# Reading an antibody interface with prostate and testis expressed protein 2

The target is prostate and testis expressed protein 2: MFVLVMICLFCQYWGVLNELEEEDRGLLCYKCKKYHLGLCYGIMTSCVPNHRQTCAAENFYILTKKGQSMYHYSRLSCMTNCEDINFLSFERRTELICCKHSNYCNLPMGL

The starting binder is an antibody Fv: VH: QVQLQESGPGLVKPSETLSLTCSISGVSISNTDSSWIRQSPGKGLEWIGYIINVRYTNYNPSLKSRLTISVDTSKNQFSLKITSVTAADTAVYYCASGDGTIIGLALYWGQGTPVTVSS VL: EIVLTQSPATLSVSPGGRASLSCRASQSIGGMLSWYQQKPGQAPRLVIYGASNVATDISPRFSGSRSGTDFNLTISRMQSGDFAVYFCQQDHGSSPTFGQGTKLEIK

The two are predicted to dock like this:
């Protein structure tokens, strides 16, 4: 009786640890070079981030001289040392968004 | 050490133009993003707009039709104009600046200048 | 427009205590959230960016966290200089917005 209960408790505990580790190791991210309004221009694939990576969305905005910041398209990937920041690249604003809380969390939302 | 200072009239009549200038020292305005932000009891903190690399602007859409941000690189200054002001434009106006690496972070702030719109 | 709702409006904490301030976004913003501290008569000061990164020259007693669209600022071992108004700000997409503020005061 006690041995079966202890084995079940260890299995339950081990299952929780494996689920947590598998979730981290099994995290899937979208990969797309140009994503716009629900469409990947090219092939939408998946990537598995390593320990130093997360899912990433790079949202590109065109800056105009008339005071507009207009969304252009997104790039989806697995990214090393990702941080939630905005920066300037090639005369456009890049909004970098990072996540690892769920599979395919890097789909752009609210754009 | 980066320092910003707002200047301009503290009182503006309704329907006229609010005009402010921010002087920057310790960094070249050409190498940073520069912002205007205002604060009022009714609306709290409100982003007005920013200019990046003295060239590209991003304006608050609710103000865009009345709003101009401009730069004088020879004086290391940037300016704010809001036309057709009303009492809703009464606020403390801040200029702010980043460090040129991350856009949109207000790392350095002016002291703030109160502006009242009243007849 | 992305609305940031801060709670509580006022939080009383004893010196040496721990404060937790909440900011909720009306839609997904990723981790594109900053926290600013404002003392009376002063301009705001950046304390956290990217949801969890402590700004330069800010004490590591400040930390930020995110769960979905809910964000928290935590200040441990409260010191006299930490009692101020705190604002969250999002910079997702095209139009930055601020929360209405939480006043952190001595209990």
């Amino acid at each position: 009786m006690f041995v079966l209960v202890m084995i079940c408790l260890f299995c339950q505990y081990w299952g929780v640890l494996n689920e947590l580790e598998e979730e981290d190791r099994g995290l899937l991210c979208y990969k797309c070079k140009k994503y716009h309004l629900g469409l990947c221009y090219g092939i939408m694939t998946s990537c598995v981030p390593n320990h130093r990576q997360t899912c990433a969305a790079e949202n590109f905005y065109i800056l105009t001289k008339k005071g507009q910041s207009m969304y252009h398209y997104s790039r989806l990937s697995c990214m090393t040392n990702c941080e939630d920041i905005n920066f300037l690249s090639f005369e456009r604003r890049t909004e970098l968004i990072c996540c690892k809380h769920s599979n395919y969390c890097n789909l752009p939302m609210g754009l | 050490q980066v320092q910003l200072q707002e200047s301009g009239p503290g009182l503006v009549k309704p329907s006229e133009t609010l005009s402010l200038t921010c002087s920057i020292s310790g960094v070249s305005i050409s190498n940073t993003d520069s912002s205007w932000i205002r604060q009022s009891p009714g609306k709290g903190l409100e982003w007005i707009g920013y200019i990046i690399n003295v060239r590209y602007t991003n304006y608050n859409p609710s103000l865009k039709s009345r709003l101009t941000i401009s730069v004088d690189t020879s004086k290391n200054q940037f300016s704010l104009k809001i036309t057709s002001v009303t009492a809703a434009d009464t606020a403390v106006y801040y200029c702010a600046s980043g460090d040129g690496t991350i856009i949109g972070l207000a790392l350095y702030w002016g002291q703030g200048t109160p502006v009242t719109v009243s007849s | 427009e992305i609305v940031l709702t801060q709670s509580p409006a006022t939080l009383s904490v004893s010196p040496g205590g721990r404060a937790s301030l909440s900011c909720r976004a009306s839609q997904s913003i990723g981790g594109m959230l900053s926290w600013y501290q404002q003392k009376p008569g002063q301009a705001p000061r950046l304390v956290i960016y990217g949801a969890s990164n402590v700004a330069t020259d800010i004490s590591p007693r400040f930390s930020g966290s995110r769960s979905g669209t809910d964000f928290n600022l935590t200040i441990s071992r409260m010191q006299s200089g930490d009692f101020a108004v705190y604002f969250c700000q999002q910079d997702h997409g095209s139009s930055p917005t601020f929360g209405q503020g939480t006043k952190l005061e001595i209990k």

The site consists of target strands and their adjoining loops. The light chain meets target D84, I85, N86, R93, E95 and I97. CDR-H3 lies along target I85 to L88, while CDR-H2 reaches target L63, G67, L88 and E91. Numbering runs sequentially along each chain.

All structures and binding effects here are computed, and none has been tested by experiment.

## 1. Light D91E

Is light D91E a gain-of-affinity substitution? No, predicted affinity falls sharply. In CDR-L3, D91 hydrogen-bonds to target N86 through both backbone and side chain. Glutamate keeps the charge but reaches one carbon farther, which may spoil that geometry. The mutant has no reliable modelled pose to confirm this.

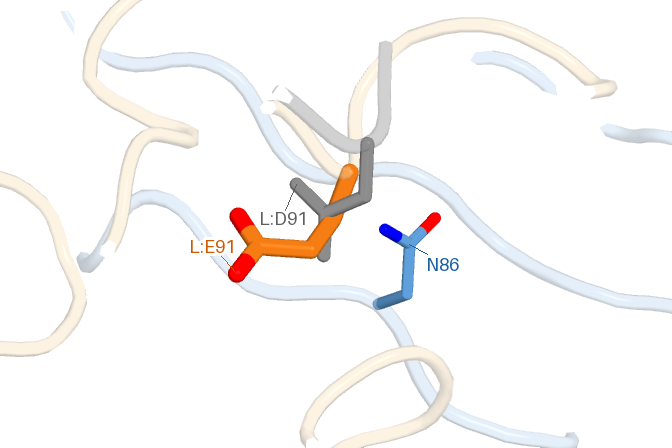
Light D91E overlaid on the earlier pose near target N86, with the old side chain gray, the new one orange and the target's residues blue. Each close-up shows one of several predicted models, with close polar atoms joined by dashes; the discussion ignores those that don't recur across predictions.

## 2. Light G31N

What do you predict light G31N does to target engagement? It probably weakens it greatly. The backbone of G31, in CDR-L1, hydrogen-bonds to target D84. The mutant cannot be placed with confidence, but so close an approach may leave little room for a side chain.

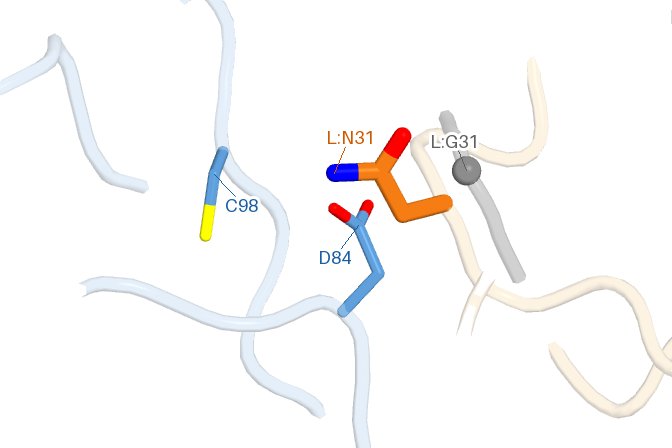
Light G31N overlaid on the earlier pose near target D84 and C98.

## 3. Light H92I

Is binding better after light H92I, or not? It is predicted to be far worse. This CDR-L3 histidine rests against target E95 and hydrogen-bonds to it. Isoleucine's side chain offers that carboxylate no polar partner, a plausible cause, although the new binding geometry is uncertain.

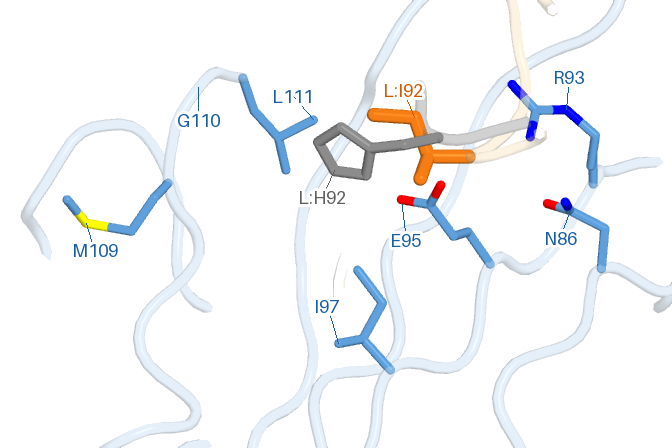
Light H92I overlaid on the earlier pose, with target residues including R93, E95 and I97.

## 4. Light I29L/G93E

With light I29L/G93E, would the binder hold the target more firmly? No, much less firmly, by prediction. I29 in CDR-L1 only grazes target I97, whereas the backbone of G93 in CDR-L3 hydrogen-bonds to target R93 and E95. Glutamate could crowd that spot and repel target E95, but no dependable pose emerges, and the two effects cannot be separated.

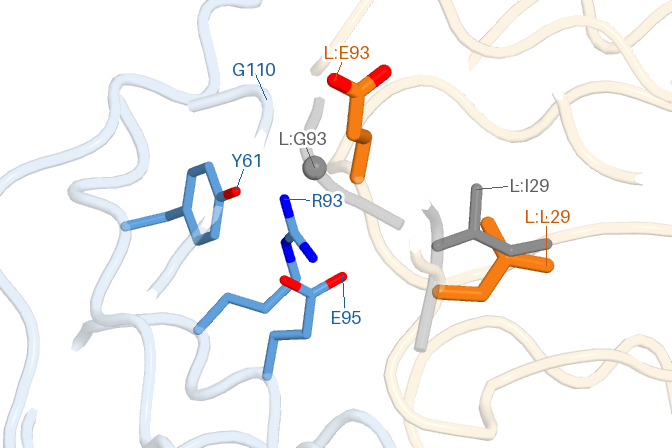
Light I29L/G93E overlaid on the earlier pose near target Y61, R93, E95 and G110.

## 5. Light G93W

Does light G93W gain affinity? No, the computed loss is large. The largest side chain now occupies a position whose backbone bonds to target R93 and E95. No convincing complex results, and crowding is the likely reason.

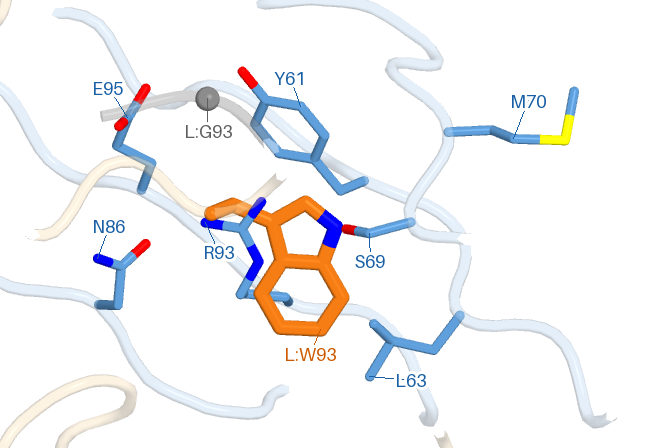
Light G93W overlaid on the earlier pose, with target residues including Y61, R93 and E95.

## 6. Light G31Y

What follows from light G31Y for target engagement? Probably much weaker engagement. Like asparagine, tyrosine leaves the pose unresolved. Since such different side chains both fare badly, the backbone bond to target D84 may depend on glycine's smallness or flexibility.

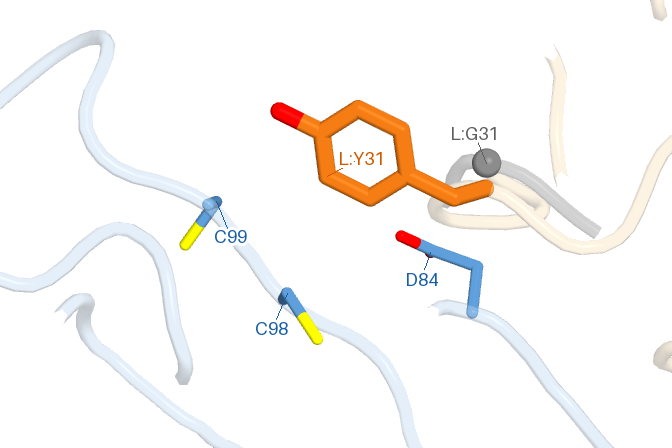
Light G31Y overlaid on the earlier pose near target D84, C98 and C99.

## 7. Heavy T101R with light N53R

Is binding better after heavy T101R and light N53R, or not? Better, the models say, and this becomes the best design so far. Heavy T101 in CDR-H3 only brushes target N86 and F87, as light N53 in CDR-L2 does target E83. Both arginines form salt bridges with E83, and light R53 also lies against it and hydrogen-bonds to the backbone of target C82.

Long, positive side chains seem to suit this acidic loop, despite a lost contact between heavy K64 and target Q68. Neither substitution can be credited alone.

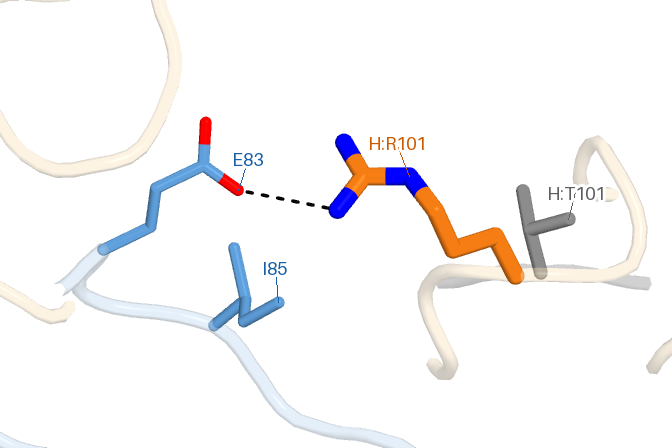
Heavy T101R near target E83 and I85.

## 8. Heavy Y59T/I103F

Would heavy Y59T/I103F tighten the hold on the target? No, the predicted hold is far looser than in the best design so far. Y59 in CDR-H2 lies against target G67 and bonds to it backbone to backbone. I103 in CDR-H3 bonds likewise to target N86 and packs against N86, F87, L88 and R93. Shrinking one side chain or enlarging the other could disturb these contacts, but the mutant gives no trustworthy pose.

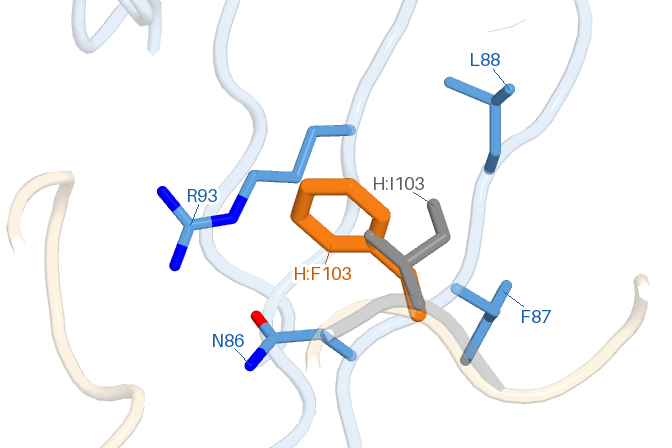
Heavy I103F near target N86, F87, L88 and R93.

## 9. Heavy Y56L

Is heavy Y56L a gain-of-affinity substitution? Yes, predicted affinity improves, and we carry it forward. At this CDR-H2 position, leucine touches the same target residues as tyrosine: L63, L88 and E91.

Nearby, heavy R55 gains a salt bridge with target E91, and heavy Y59 and K64 pick up target K66 and Q68, while heavy I52 leaves target L88. The smaller hydrophobic side chain may serve the target's leucines while letting the loop settle differently.

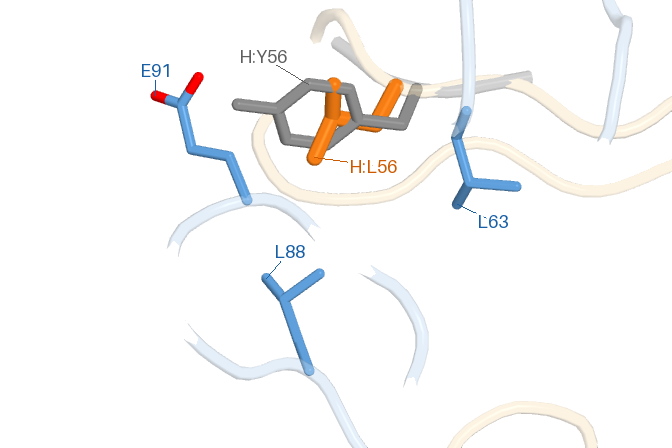
Heavy Y56L near target L63, L88 and E91.

## 10. Heavy Y50W

What would you expect of heavy Y50W for target engagement? Probably weaker engagement. Y50 in CDR-H2 hydrogen-bonds to target R93, whereas tryptophan merely leans on it. Heavy L56 and I103 also lose target L88, and heavy Y59 loses target K66, suggesting that the larger ring displaces its neighbours.

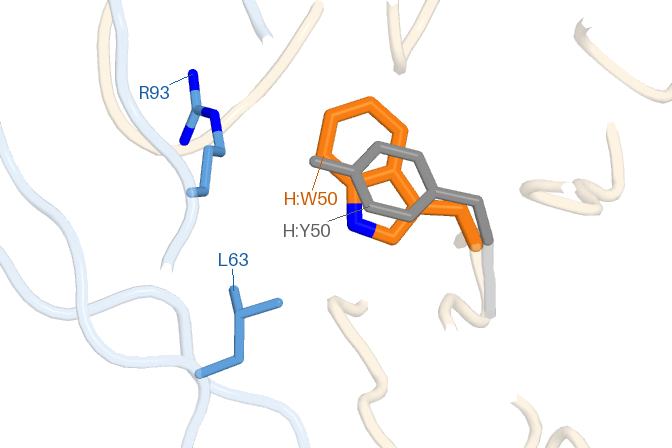
Heavy Y50W near target L63 and R93.

## 11. Light M32L

Is binding better after light M32L, or not? Yes, it is computed to be better, and the substitution stays. In CDR-L1, both residues pack against target D84, I85, E95 and I97. Light D91, however, gains a salt bridge and a backbone hydrogen bond with target R93.

Heavy Y50 and T57 lose hydrogen bonds to target R93 and G67 respectively, and heavy I103 lacks its contact with target L88. Less flexible than methionine, leucine may seat the light chain well enough to compensate.

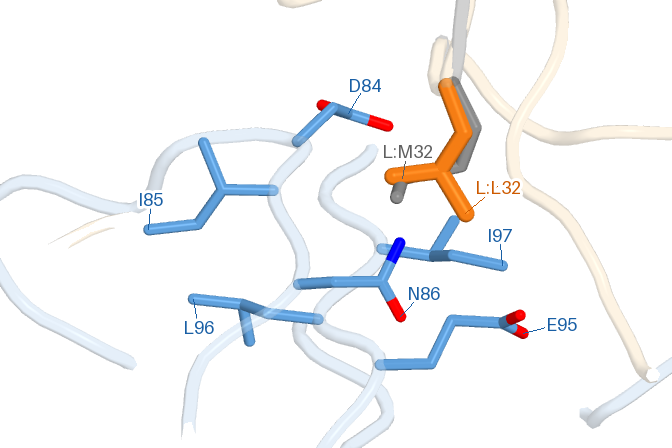
Light M32L, with target residues including D84, I85, E95 and I97.

## 12. Heavy I102S

With heavy I102S, would the binder hold on more firmly? No, it is expected to hold less firmly than the best design so far. I102 in CDR-H3 packs against target I85, while small, polar serine only skims target N86 and F87. Losing that hydrophobic pairing apparently outweighs the contact that heavy I103 regains with target L88.

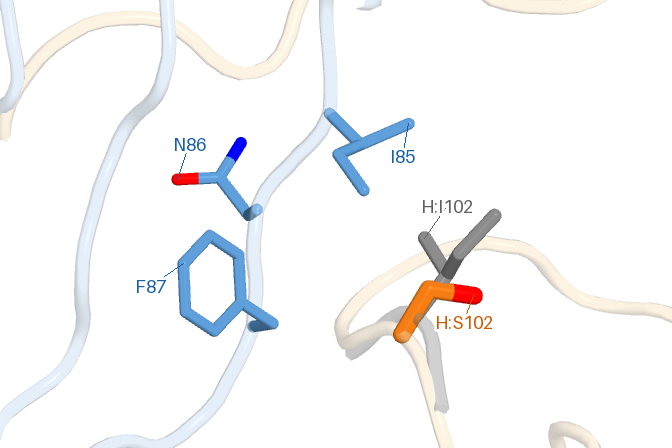
Heavy I102S near target I85, N86 and F87.

## 13. Light I29V

Does light I29V gain affinity? No, predicted affinity is about unchanged, so isoleucine remains. Its contact with target I97 is marginal, and the shorter valine makes no lasting contact. There is evidently little to lose here.

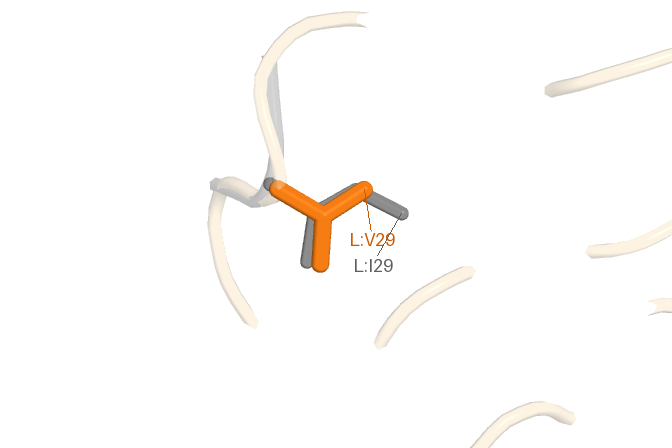
Light I29V, with no target residue close enough to be drawn.

## 14. Light G31E

What is the consequence of light G31E for target engagement? Probably far weaker engagement. The backbone bond to target D84 survives, but glutamate presses a negative charge against that aspartate, and light Y49 loses target I85. Repulsion may add to a broader intolerance of side chains, since neutral asparagine and tyrosine also fare badly.

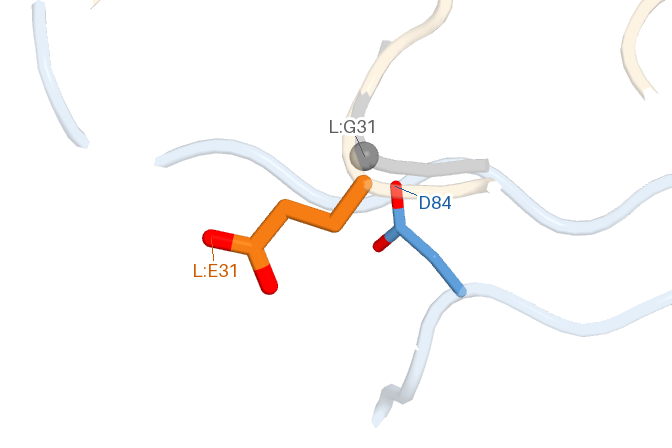
Light G31E beside target D84.

## 15. Light L32I

Is binding better after light L32I, or not? It is worse, by prediction. Isoleucine keeps target D84, I85 and E95 but misses I97. Target R93 loses its bonds to light D91 and its packing with heavy I103, which regains target L88. The side chains are isomers, so branching nearer the backbone is the likely trouble.

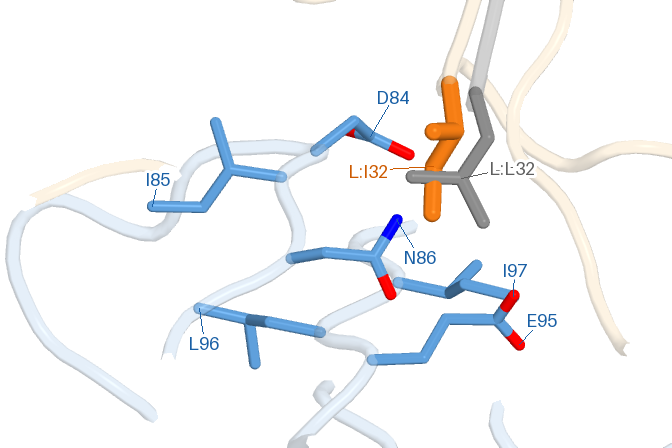
Light L32I, with target residues including D84, I85, E95 and I97.

## 16. Light G93M

Would light G93M give a firmer hold? No, the modelled hold is weaker. Methionine reaches target Y61 and L111 and keeps the backbone bond to target E95, but loses the one to target R93.

Heavy Y50 and light S94 gain hydrogen bonds, yet heavy R101 loses its salt bridge to target E83 and light D91 loses a bond to target N86. Even a flexible side chain seems to shift the interface at a cost.

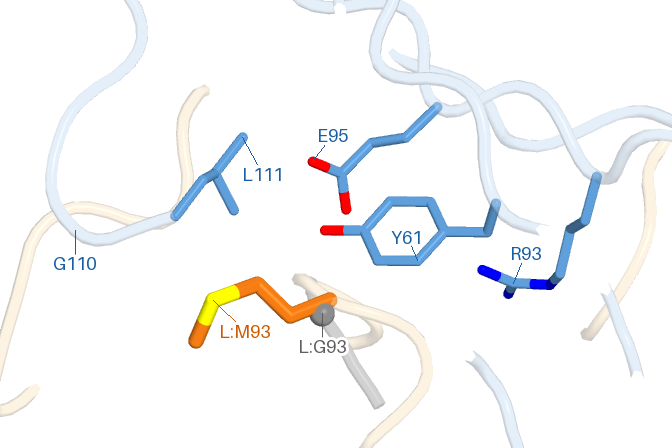
Light G93M near target Y61, R93, E95, G110 and L111.

## 17. Heavy Y59I/I103F

Is heavy Y59I/I103F a gain-of-affinity pair? No, predicted affinity drops steeply. Both backbone bonds persist, but I59 no longer packs against target G67, and F103 trades target F87 for L88. New contacts form in the heavy chain, while heavy L56, K64 and R101 lose target L88, Q68 and E83 respectively.

Both mutants containing I103F fare badly, but both also replace heavy Y59, so the cause stays open.

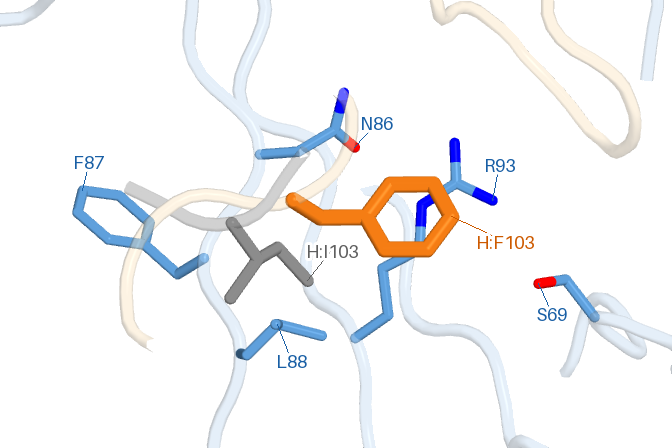
Heavy I103F near target S69, N86, F87, L88 and R93.

## What this target wants

The best design overall carries heavy Y56L/T101R and light M32L/N53R, and is predicted to bind far better than the start: VH: QVQLQESGPGLVKPSETLSLTCSISGVSISNTDSSWIRQSPGKGLEWIGYIINVRLTNYNPSLKSRLTISVDTSKNQFSLKITSVTAADTAVYYCASGDGRIIGLALYWGQGTPVTVSS VL: EIVLTQSPATLSVSPGGRASLSCRASQSIGGLLSWYQQKPGQAPRLVIYGASRVATDISPRFSGSRSGTDFNLTISRMQSGDFAVYFCQQDHGSSPTFGQGTKLEIK

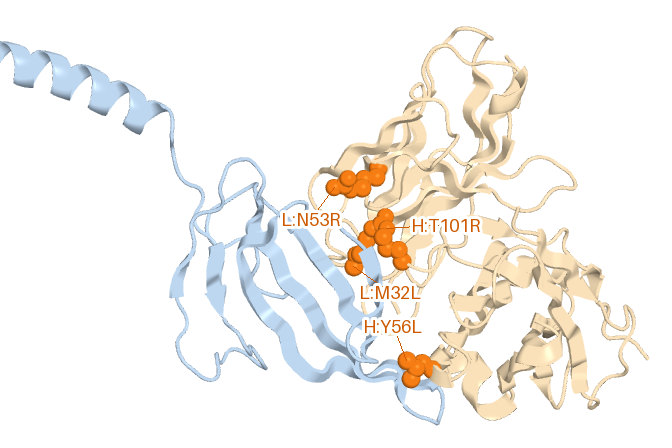
The final complex, with the target pale blue, the binder pale orange and side chains that differ from the start as orange spheres.

The predictions favor a close light-chain fit. Keep glycine at light 31 and 93, where the backbone bonds to the target, aspartate at light 91 for target N86 and R93, and histidine at light 92 for target E95.

They also favor leucine at light 32 against target I85 and I97, leucine at heavy 56 against target L63 and L88, and isoleucine at heavy 102 against target I85. Arginines at heavy 101 and light 53, tried only together, complement target E83. Heavy Y59 and I103 are best retained, though their separate importance is unknown.

The models argue against side chains at the two glycines, extra length at light 91, branching near the backbone at light 32, tryptophan at heavy 50, and a small polar residue at heavy 102.